# A nanobody against the helix and strand edge of a YcgL domain

The site on this YcgL domain-containing protein from Methanosarcinales posed a mixed chemical problem. An acidic loop led into a helix, and beside the helix lay hydrophobic side chains and a stretch of exposed backbone. A nanobody had to cover the nonpolar surface while compensating the charged and polar groups for the water it displaced. All structures and binding effects described here were computed, and none was measured.

Target sequence: MYRARAYKNQDRFILHLFSEGGEWEADKLTVLSNLMERYRIPFLHIPVGKALFEVKNIPSDDMHSILLELERYGFTVSSARQHRGEK

Starting nanobody: QVQLVESGGGLVQAGGSLRLSCAASGRTSRILIMAWFRRAPGKEREFVAAIKWSGGSPYYTDSVKGRFTISRDHAKNTVSLQMNSLRPEDTAVYYCAALAKPRGTPQVQQSWGQGTRVTVSA

Computed backbone of the complex, before any changes:
């Protein structure tokens, strides 16, 4: 029940990380901790009014590796091309 | 903010045991997970074991399952790593880490200790 969605923004990516039940188990929190250390991510944002973790400004080369790792460890992954004014 | 201090490292022969401790201080009520990582000479830091601050089943990397046990002491704000059946490949600097969500911020932050050295001789 864990999902990861990536959005391309110019030459960088934004990553959103979801737990559909709202709870995060130790194995998934460990995945986040590993990603933060490996990719030098100083913190995860929690957007106002949202139940998700957000990471901005991820380089394209890093994003592909990150998505593969997330999928390996049980996240359902998806990505979208950049869509200005998404409607 | 969470401050972390490791202790318990040292030199031990293969097959021996060590118990590491990590003392957490500061804003510890918002800790999500406490973890141990290690860095062997010439290698990148790697995950070893983790436990949720609220409790639940610990999580281990495959190479330490059945040999290492992570546990939490509620009263002392500490986590421990009991390391049994040690092998030379376990030689590393062991780091304590915490992932925390400070009250009043829209951020989840990771804190690290300074590390404690474990050397396992053949």
């Amino acid at each position: 029940m864990y999902r990861a969605r990536a959005y391309k923004n110019q030459d960088r990516f934004i990553l959103h990380l979801f737990s559909e039940g709202g709870e995060w188990e130790a194995d998934k929190l460990t995945v986040l901790s590993n990603l933060m250390e490996r990719y030098r991510i100083p913190f995860l944002h929690i957007p106002v009014g949202k139940a998700l973790f957000e990471v901005k400004n991820i380089p394209s080369d890093d994003m592909h590796s990150i998505l593969l790792e997330l999928e390996r460890y049980g996240f359902t992954v998806s990505s979208a091309r950049q869509h200005r004014g998404e409607k | 903010q969470v401050q972390l201090v490791e202790s318990g490292g040292g030199l031990v022969q293969a097959g021996g045991s060590l118990r590491l401790s990590c003392a957490a201080s500061g804003r510890t009520s918002r800790i999500l997970i406490m973890a141990w990582f290690r860095r062997a000479p010439g290698k990148e830091r790697e995950f070893v074991a983790a436990i949720k601050w609220s409790g639940g089943s610990p999580y281990y990397t495959d190479s330490v399952k059945g040999r290492f046990t992570i546990s939490r002491d509620h009263a002392k704000n500490t986590v421990s790593l009991q390391m049994n059946s040690l092998r030379p490949e376990d030689t590393a600097v062991y780091y304590c880490a915490a992932l925390a969500k400070p009250r009043g911020t829209p951020q989840v932050q990771q804190s690290w200790g300074q590390g404690t050295r474990v050397t396992v001789s053949a």

Numbering runs sequentially along each chain and follows no antibody scheme. Each design was made from the best one so far, the template, and compared with it.

## The helix face and its hydrophobic flank

Q110F in the binder, when compared with the starting template, produced far looser predicted binding. In CDR3, Q110 had rested against S33 of the target helix and hydrogen-bonded to it. With phenylalanine there, the complex could not be modelled reliably. The ring cannot make that bond and was probably too bulky for the space.

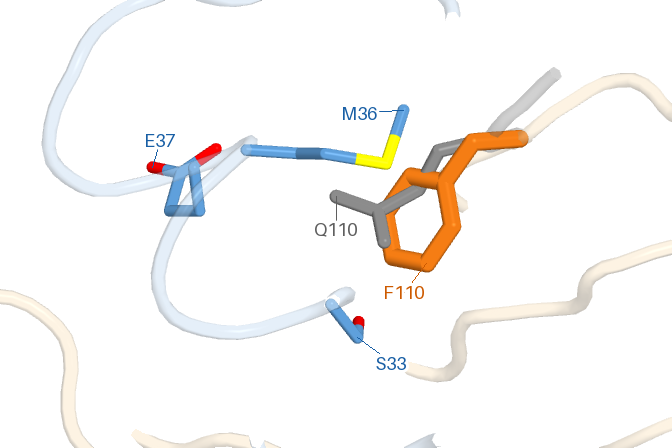
Q110F beside target S33, M36 and E37, with the old side chain in gray, the new one in orange and target residues in blue. Throughout, dashed lines are the polar contacts of just the one model drawn; the text follows the consensus of the predictions, so the two can differ.

L32Y, in CDR1, seemed to help predicted binding. The leucine had only grazed target L29, whereas the tyrosine lay against both L29 and F53, suggesting that the ring reached hydrophobic surface previously left uncovered. Elsewhere, binder K52 gained a salt bridge to target E25. This design became the template.

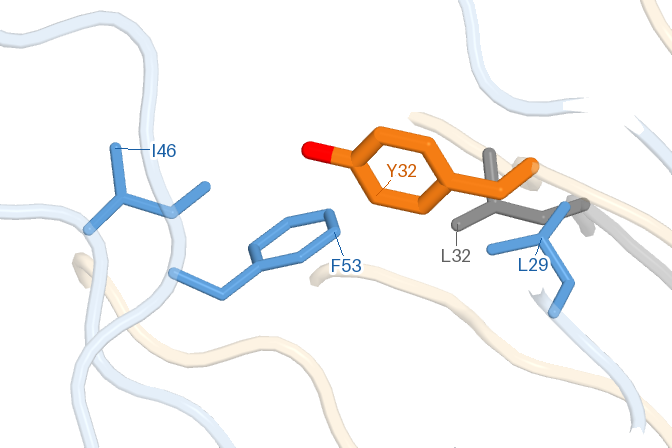
L32Y with target L29, I46 and F53.

With Y59K, the nanobody was predicted to rank below the template as a binder. The CDR2 tyrosine had covered target A26 and D27 at the start of the helix. Lysine kept only the D27 contact and formed no salt bridge despite the opposite charges, while the bridge from binder K52 to target E25 disappeared. A broad ring apparently served this spot better than a flexible cation.

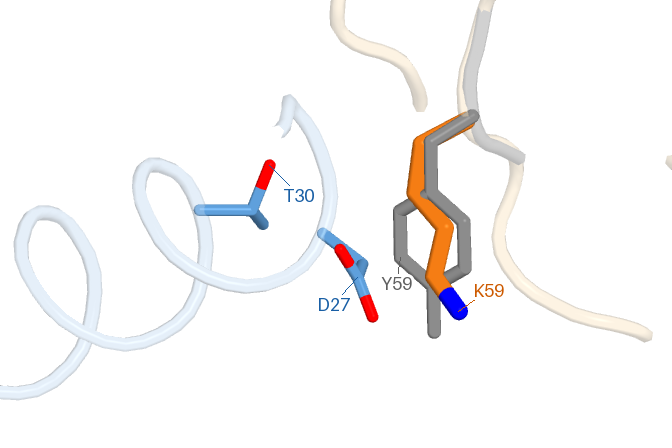
Y59K with target D27 and T30.

The Y32N substitution sharply reduced predicted affinity for the target. The tyrosine had lain across target L29 and F53, and the asparagine variant found no convincing placement. A short, polar amide is presumably a poor partner for these hydrocarbon side chains, and the template kept Y32.

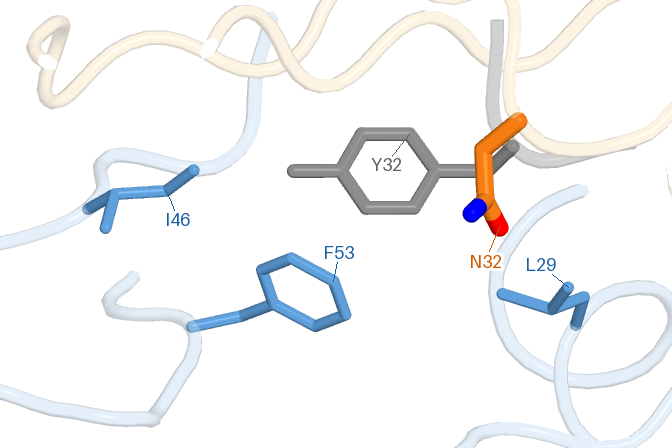
Y32N with target L29, I46 and F53.

Q109R, set against the template, produced tighter computed binding and was carried forward. This CDR3 glutamine had sat at the fringe of target P42 and F43, while the arginine settled against F43. Its long chain and flat, charged tip suit an aromatic neighbour, which may account for the gain, since no new salt bridge appeared.

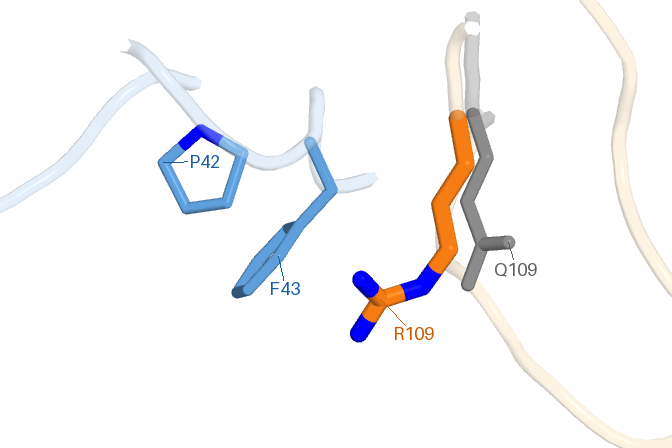
Q109R with target P42 and F43.

Y32Q seemed to hurt modelled binding badly. In this template the tyrosine leaned on target F53, and replacing it left no dependable model of the complex. Glutamine reaches further than asparagine but also fared poorly, so the position probably needed broad nonpolar surface as well as length.

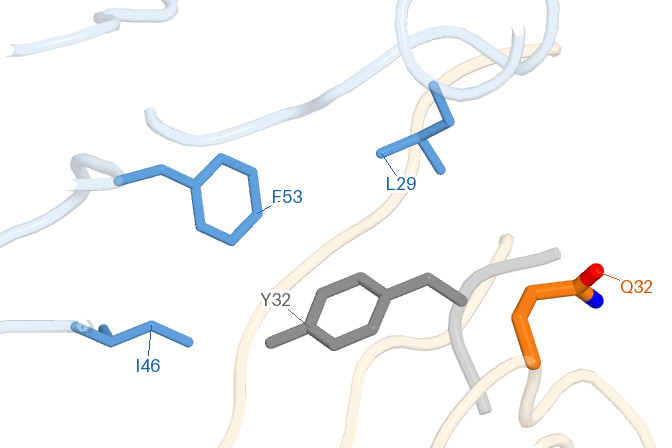
Y32Q with target L29, I46 and F53.

## The acidic loop and the exposed backbone

With I33L and K52R together, the nanobody was expected to rank above the template as a binder. In CDR1, I33 had touched target L29, and leucine reached A26 as well. In CDR2, arginine kept the lysine's salt bridge to target E25 and its hydrogen bond to the W24 backbone. It added a salt bridge to target E23 and shifted some of its packing from W24 to L29.

A guanidinium group can span neighbouring carboxylates, which offers a plausible explanation, but neither substitution was tested alone. Both entered the template.

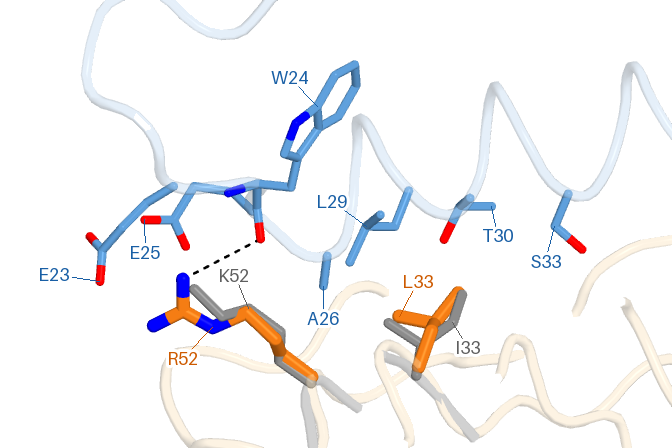
I33L and K52R with target residues including E23, W24, E25, A26 and L29.

The paired P106L and V108S substitutions greatly reduced predicted affinity. These CDR3 positions had fastened the loop to the target through main-chain hydrogen bonds, P106 to target I46 and V108 to target L44. The proline also touched target H45, and the valine nestled against I46 and F53. The variant gave no trustworthy bound structure. Losing the valine's hydrophobic packing was a possible cause, though the pair did not separate the two effects.

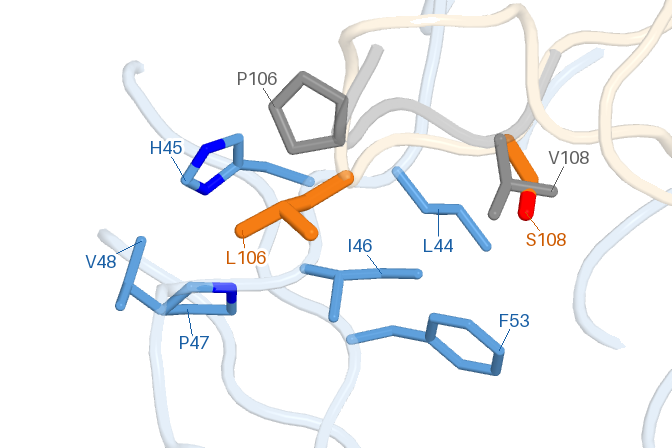
P106L and V108S with target residues including L44, H45, I46 and F53.

R52H produced much looser predicted binding than the template. Histidine preserved the hydrogen bond to the target W24 backbone but lost the salt bridges to E23 and E25, along with the packing against E25 and L29. Binder Y59 also slipped off target A26. Being shorter and mostly uncharged, histidine probably could not engage the acidic loop as arginine had.

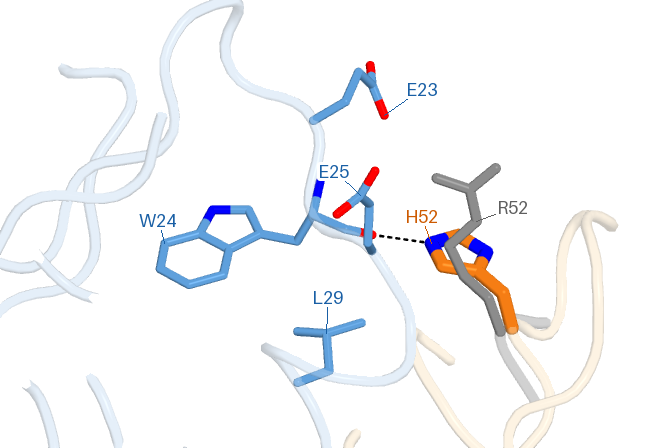
R52H with target E23, W24, E25 and L29.

## CDR2 and CDR3 around the helix

Q107R with Q110F seemed to hurt computed binding severely. Binder Q107 had lain against target F43 and Q110 had hydrogen-bonded to target S33, but the new side chains could not be placed with any certainty. Q110F had already done comparable damage alone, so this design said little about arginine at 107, except that it offered no rescue.

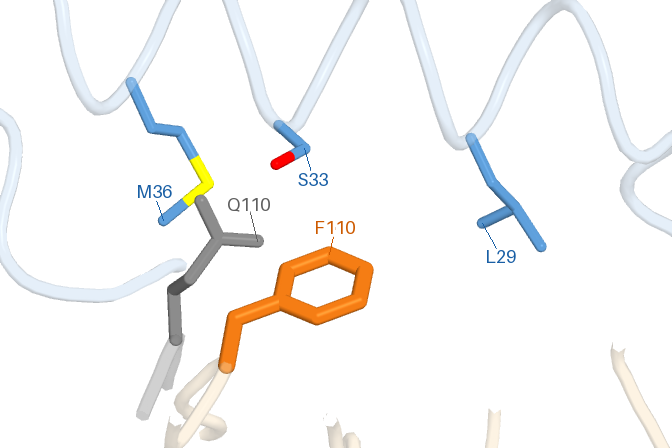
Q110F with target L29, S33 and M36.

With A50S and P106M, the nanobody ranked alongside the template in predicted binding. In CDR2, A50 had scarcely reached target A26 and T30, and serine formed a hydrogen bond to T30. Methionine at 106 kept the main-chain bond to target I46 and packed against that residue instead of H45. Proline therefore looked replaceable, at least in this pairing, although a gain at one position could have masked a loss at the other. Neither substitution was kept.

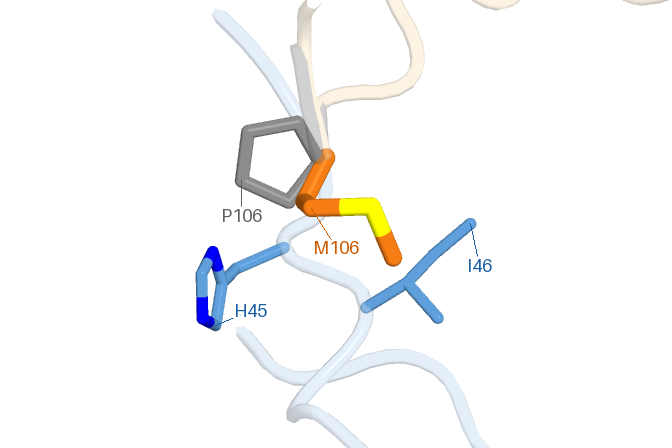
P106M with target H45 and I46.

The V108D substitution caused a large drop in expected affinity. Valine had combined a backbone bond to target L44 with side-chain packing against I46 and F53, and no credible complex emerged with aspartate. Burying a carboxylate among nonpolar groups is costly, which likely explains the result. This time position 108 had changed alone, so the loss could be assigned to it.

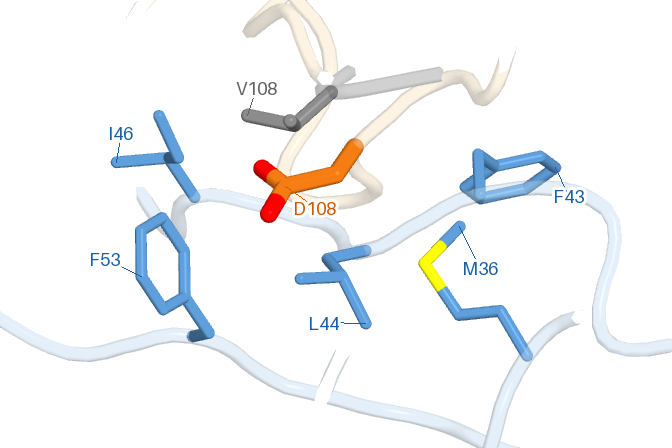
V108D with target M36, F43, L44, I46 and F53.

Y59M and R109G together produced far looser modelled binding than the template. Binder Y59 had spread over target A26, D27 and T30, whereas methionine held only D27. Glycine at 109 gave up the arginine's packing against target F43 and merely skimmed M36, P42 and F43. Both substitutions thinned the interface, and glycine may also have loosened CDR3, so neither could be singled out.

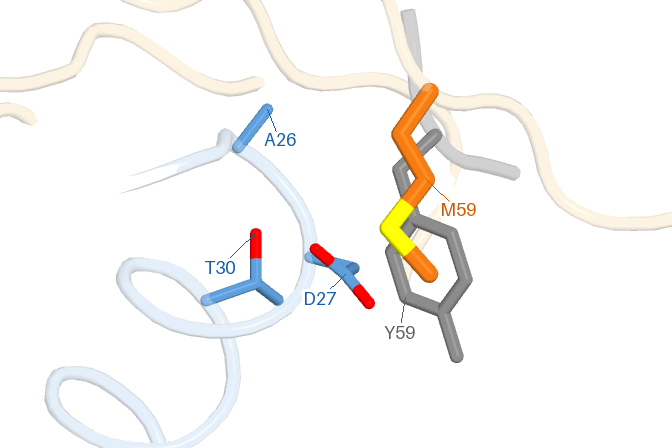
Y59M with target A26, D27 and T30.

## From the helix's acidic end to the backbone pairing

R52Y with P106N seemed to weaken predicted binding greatly. The template's R52 had bridged target E23 and E25, while P106 had sat against target H45 and bonded to the I46 backbone. The variant's position on the target was too uncertain to read contacts from. Loss of the positive charge would fit the histidine result, but asparagine at 106 may have contributed.

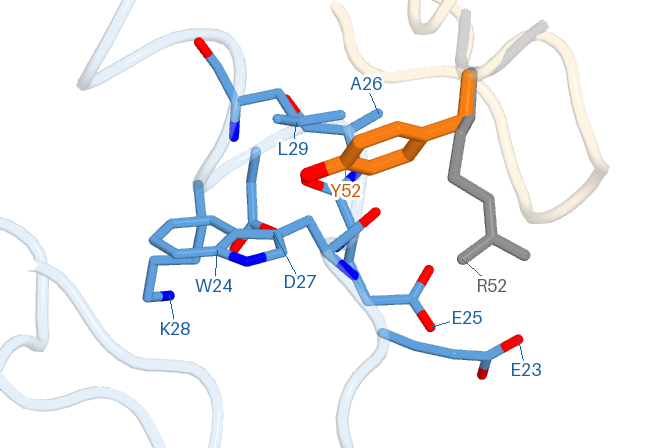
R52Y with the target segment from E23 to L29.

With R52Q and R109L, the nanobody was computed to rank below the template as a binder. Glutamine retained the hydrogen bond to the target W24 backbone and touched A26, but the salt bridges were gone. Leucine at 109 still lay against target F43. The contacts thus pointed toward the missing charge at 52 without isolating it, and they did not clearly explain why the loss was milder than with histidine.

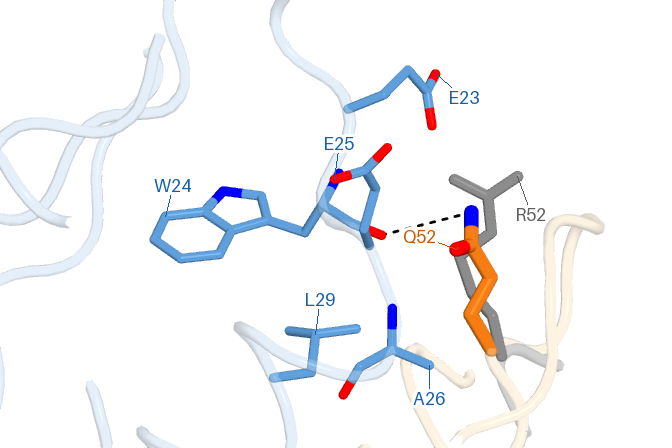
R52Q with target E23, W24, E25, A26 and L29.

The A50Y substitution strongly reduced predicted affinity for the target. Alanine's faint contact with target A26 and T30 might have suggested room to fill, yet the tyrosine variant had no well-defined binding mode. Since serine had been accommodated in an earlier pair, the gap against the helix probably admitted only a small side chain.

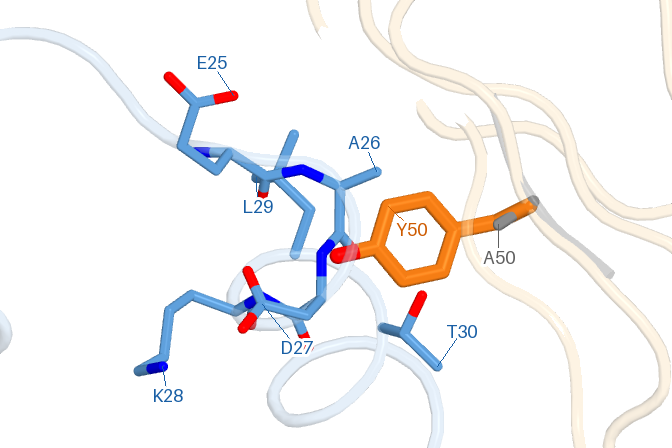
A50Y with the target segment from E25 to T30.

Y32Q with P106E, compared with the template, produced far looser predicted binding. Binder Y32 had rested on target F53, and P106 had met target H45 and I46. No reliable arrangement of the chains was obtained once they were replaced. Y32Q had been very damaging by itself, so the effect of glutamate at 106 remained unresolved.

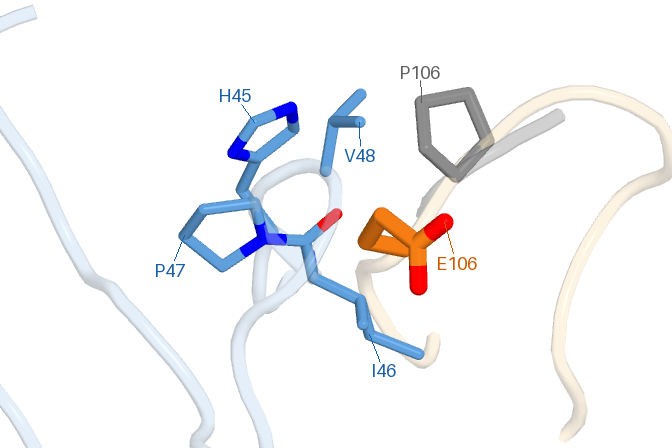
P106E with target H45, I46, P47 and V48.

## The interface as a whole

The best design of the series carried L32Y, I33L, K52R and Q109R. Its predicted binding ranked far above that of the starting nanobody, and its interface was modelled with confidence.

Final nanobody: QVQLVESGGGLVQAGGSLRLSCAASGRTSRIYLMAWFRRAPGKEREFVAAIRWSGGSPYYTDSVKGRFTISRDHAKNTVSLQMNSLRPEDTAVYYCAALAKPRGTPQVRQSWGQGTRVTVSA

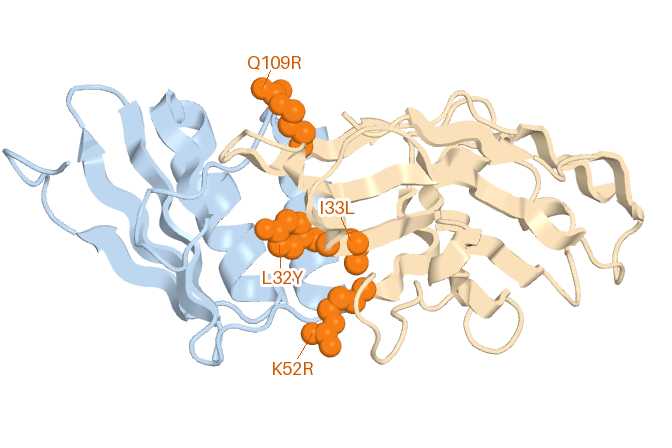
The whole final complex, with the target in pale blue, the binder in pale orange and the side chains that differ from the start as orange spheres.

At the acidic loop, the predictions favored a long, positively charged side chain at binder position 52. Arginine there reached target E23, E25 and the W24 backbone, accompanied by binder L33 against target A26 and L29. Along the helix, they favored tyrosine at 59 over target A26, D27 and T30, a small residue at 50, and a glutamine at 110 that could hydrogen-bond to target S33.

On the hydrophobic flank, the preferred arrangement put an aromatic ring at binder position 32 and a compact nonpolar residue at 108, both against target F53, with arginine at 109 on target F43. The CDR3 main chain at 106 and 108 paired with target I46 and L44, and there was some evidence that the side chain at 106 could vary.

The predictions argued against polar amides at 32, a carboxylate at 108, bulky rings at 50 or 110, flexible replacements for the ring at 59, and any loss of the positive charge at 52.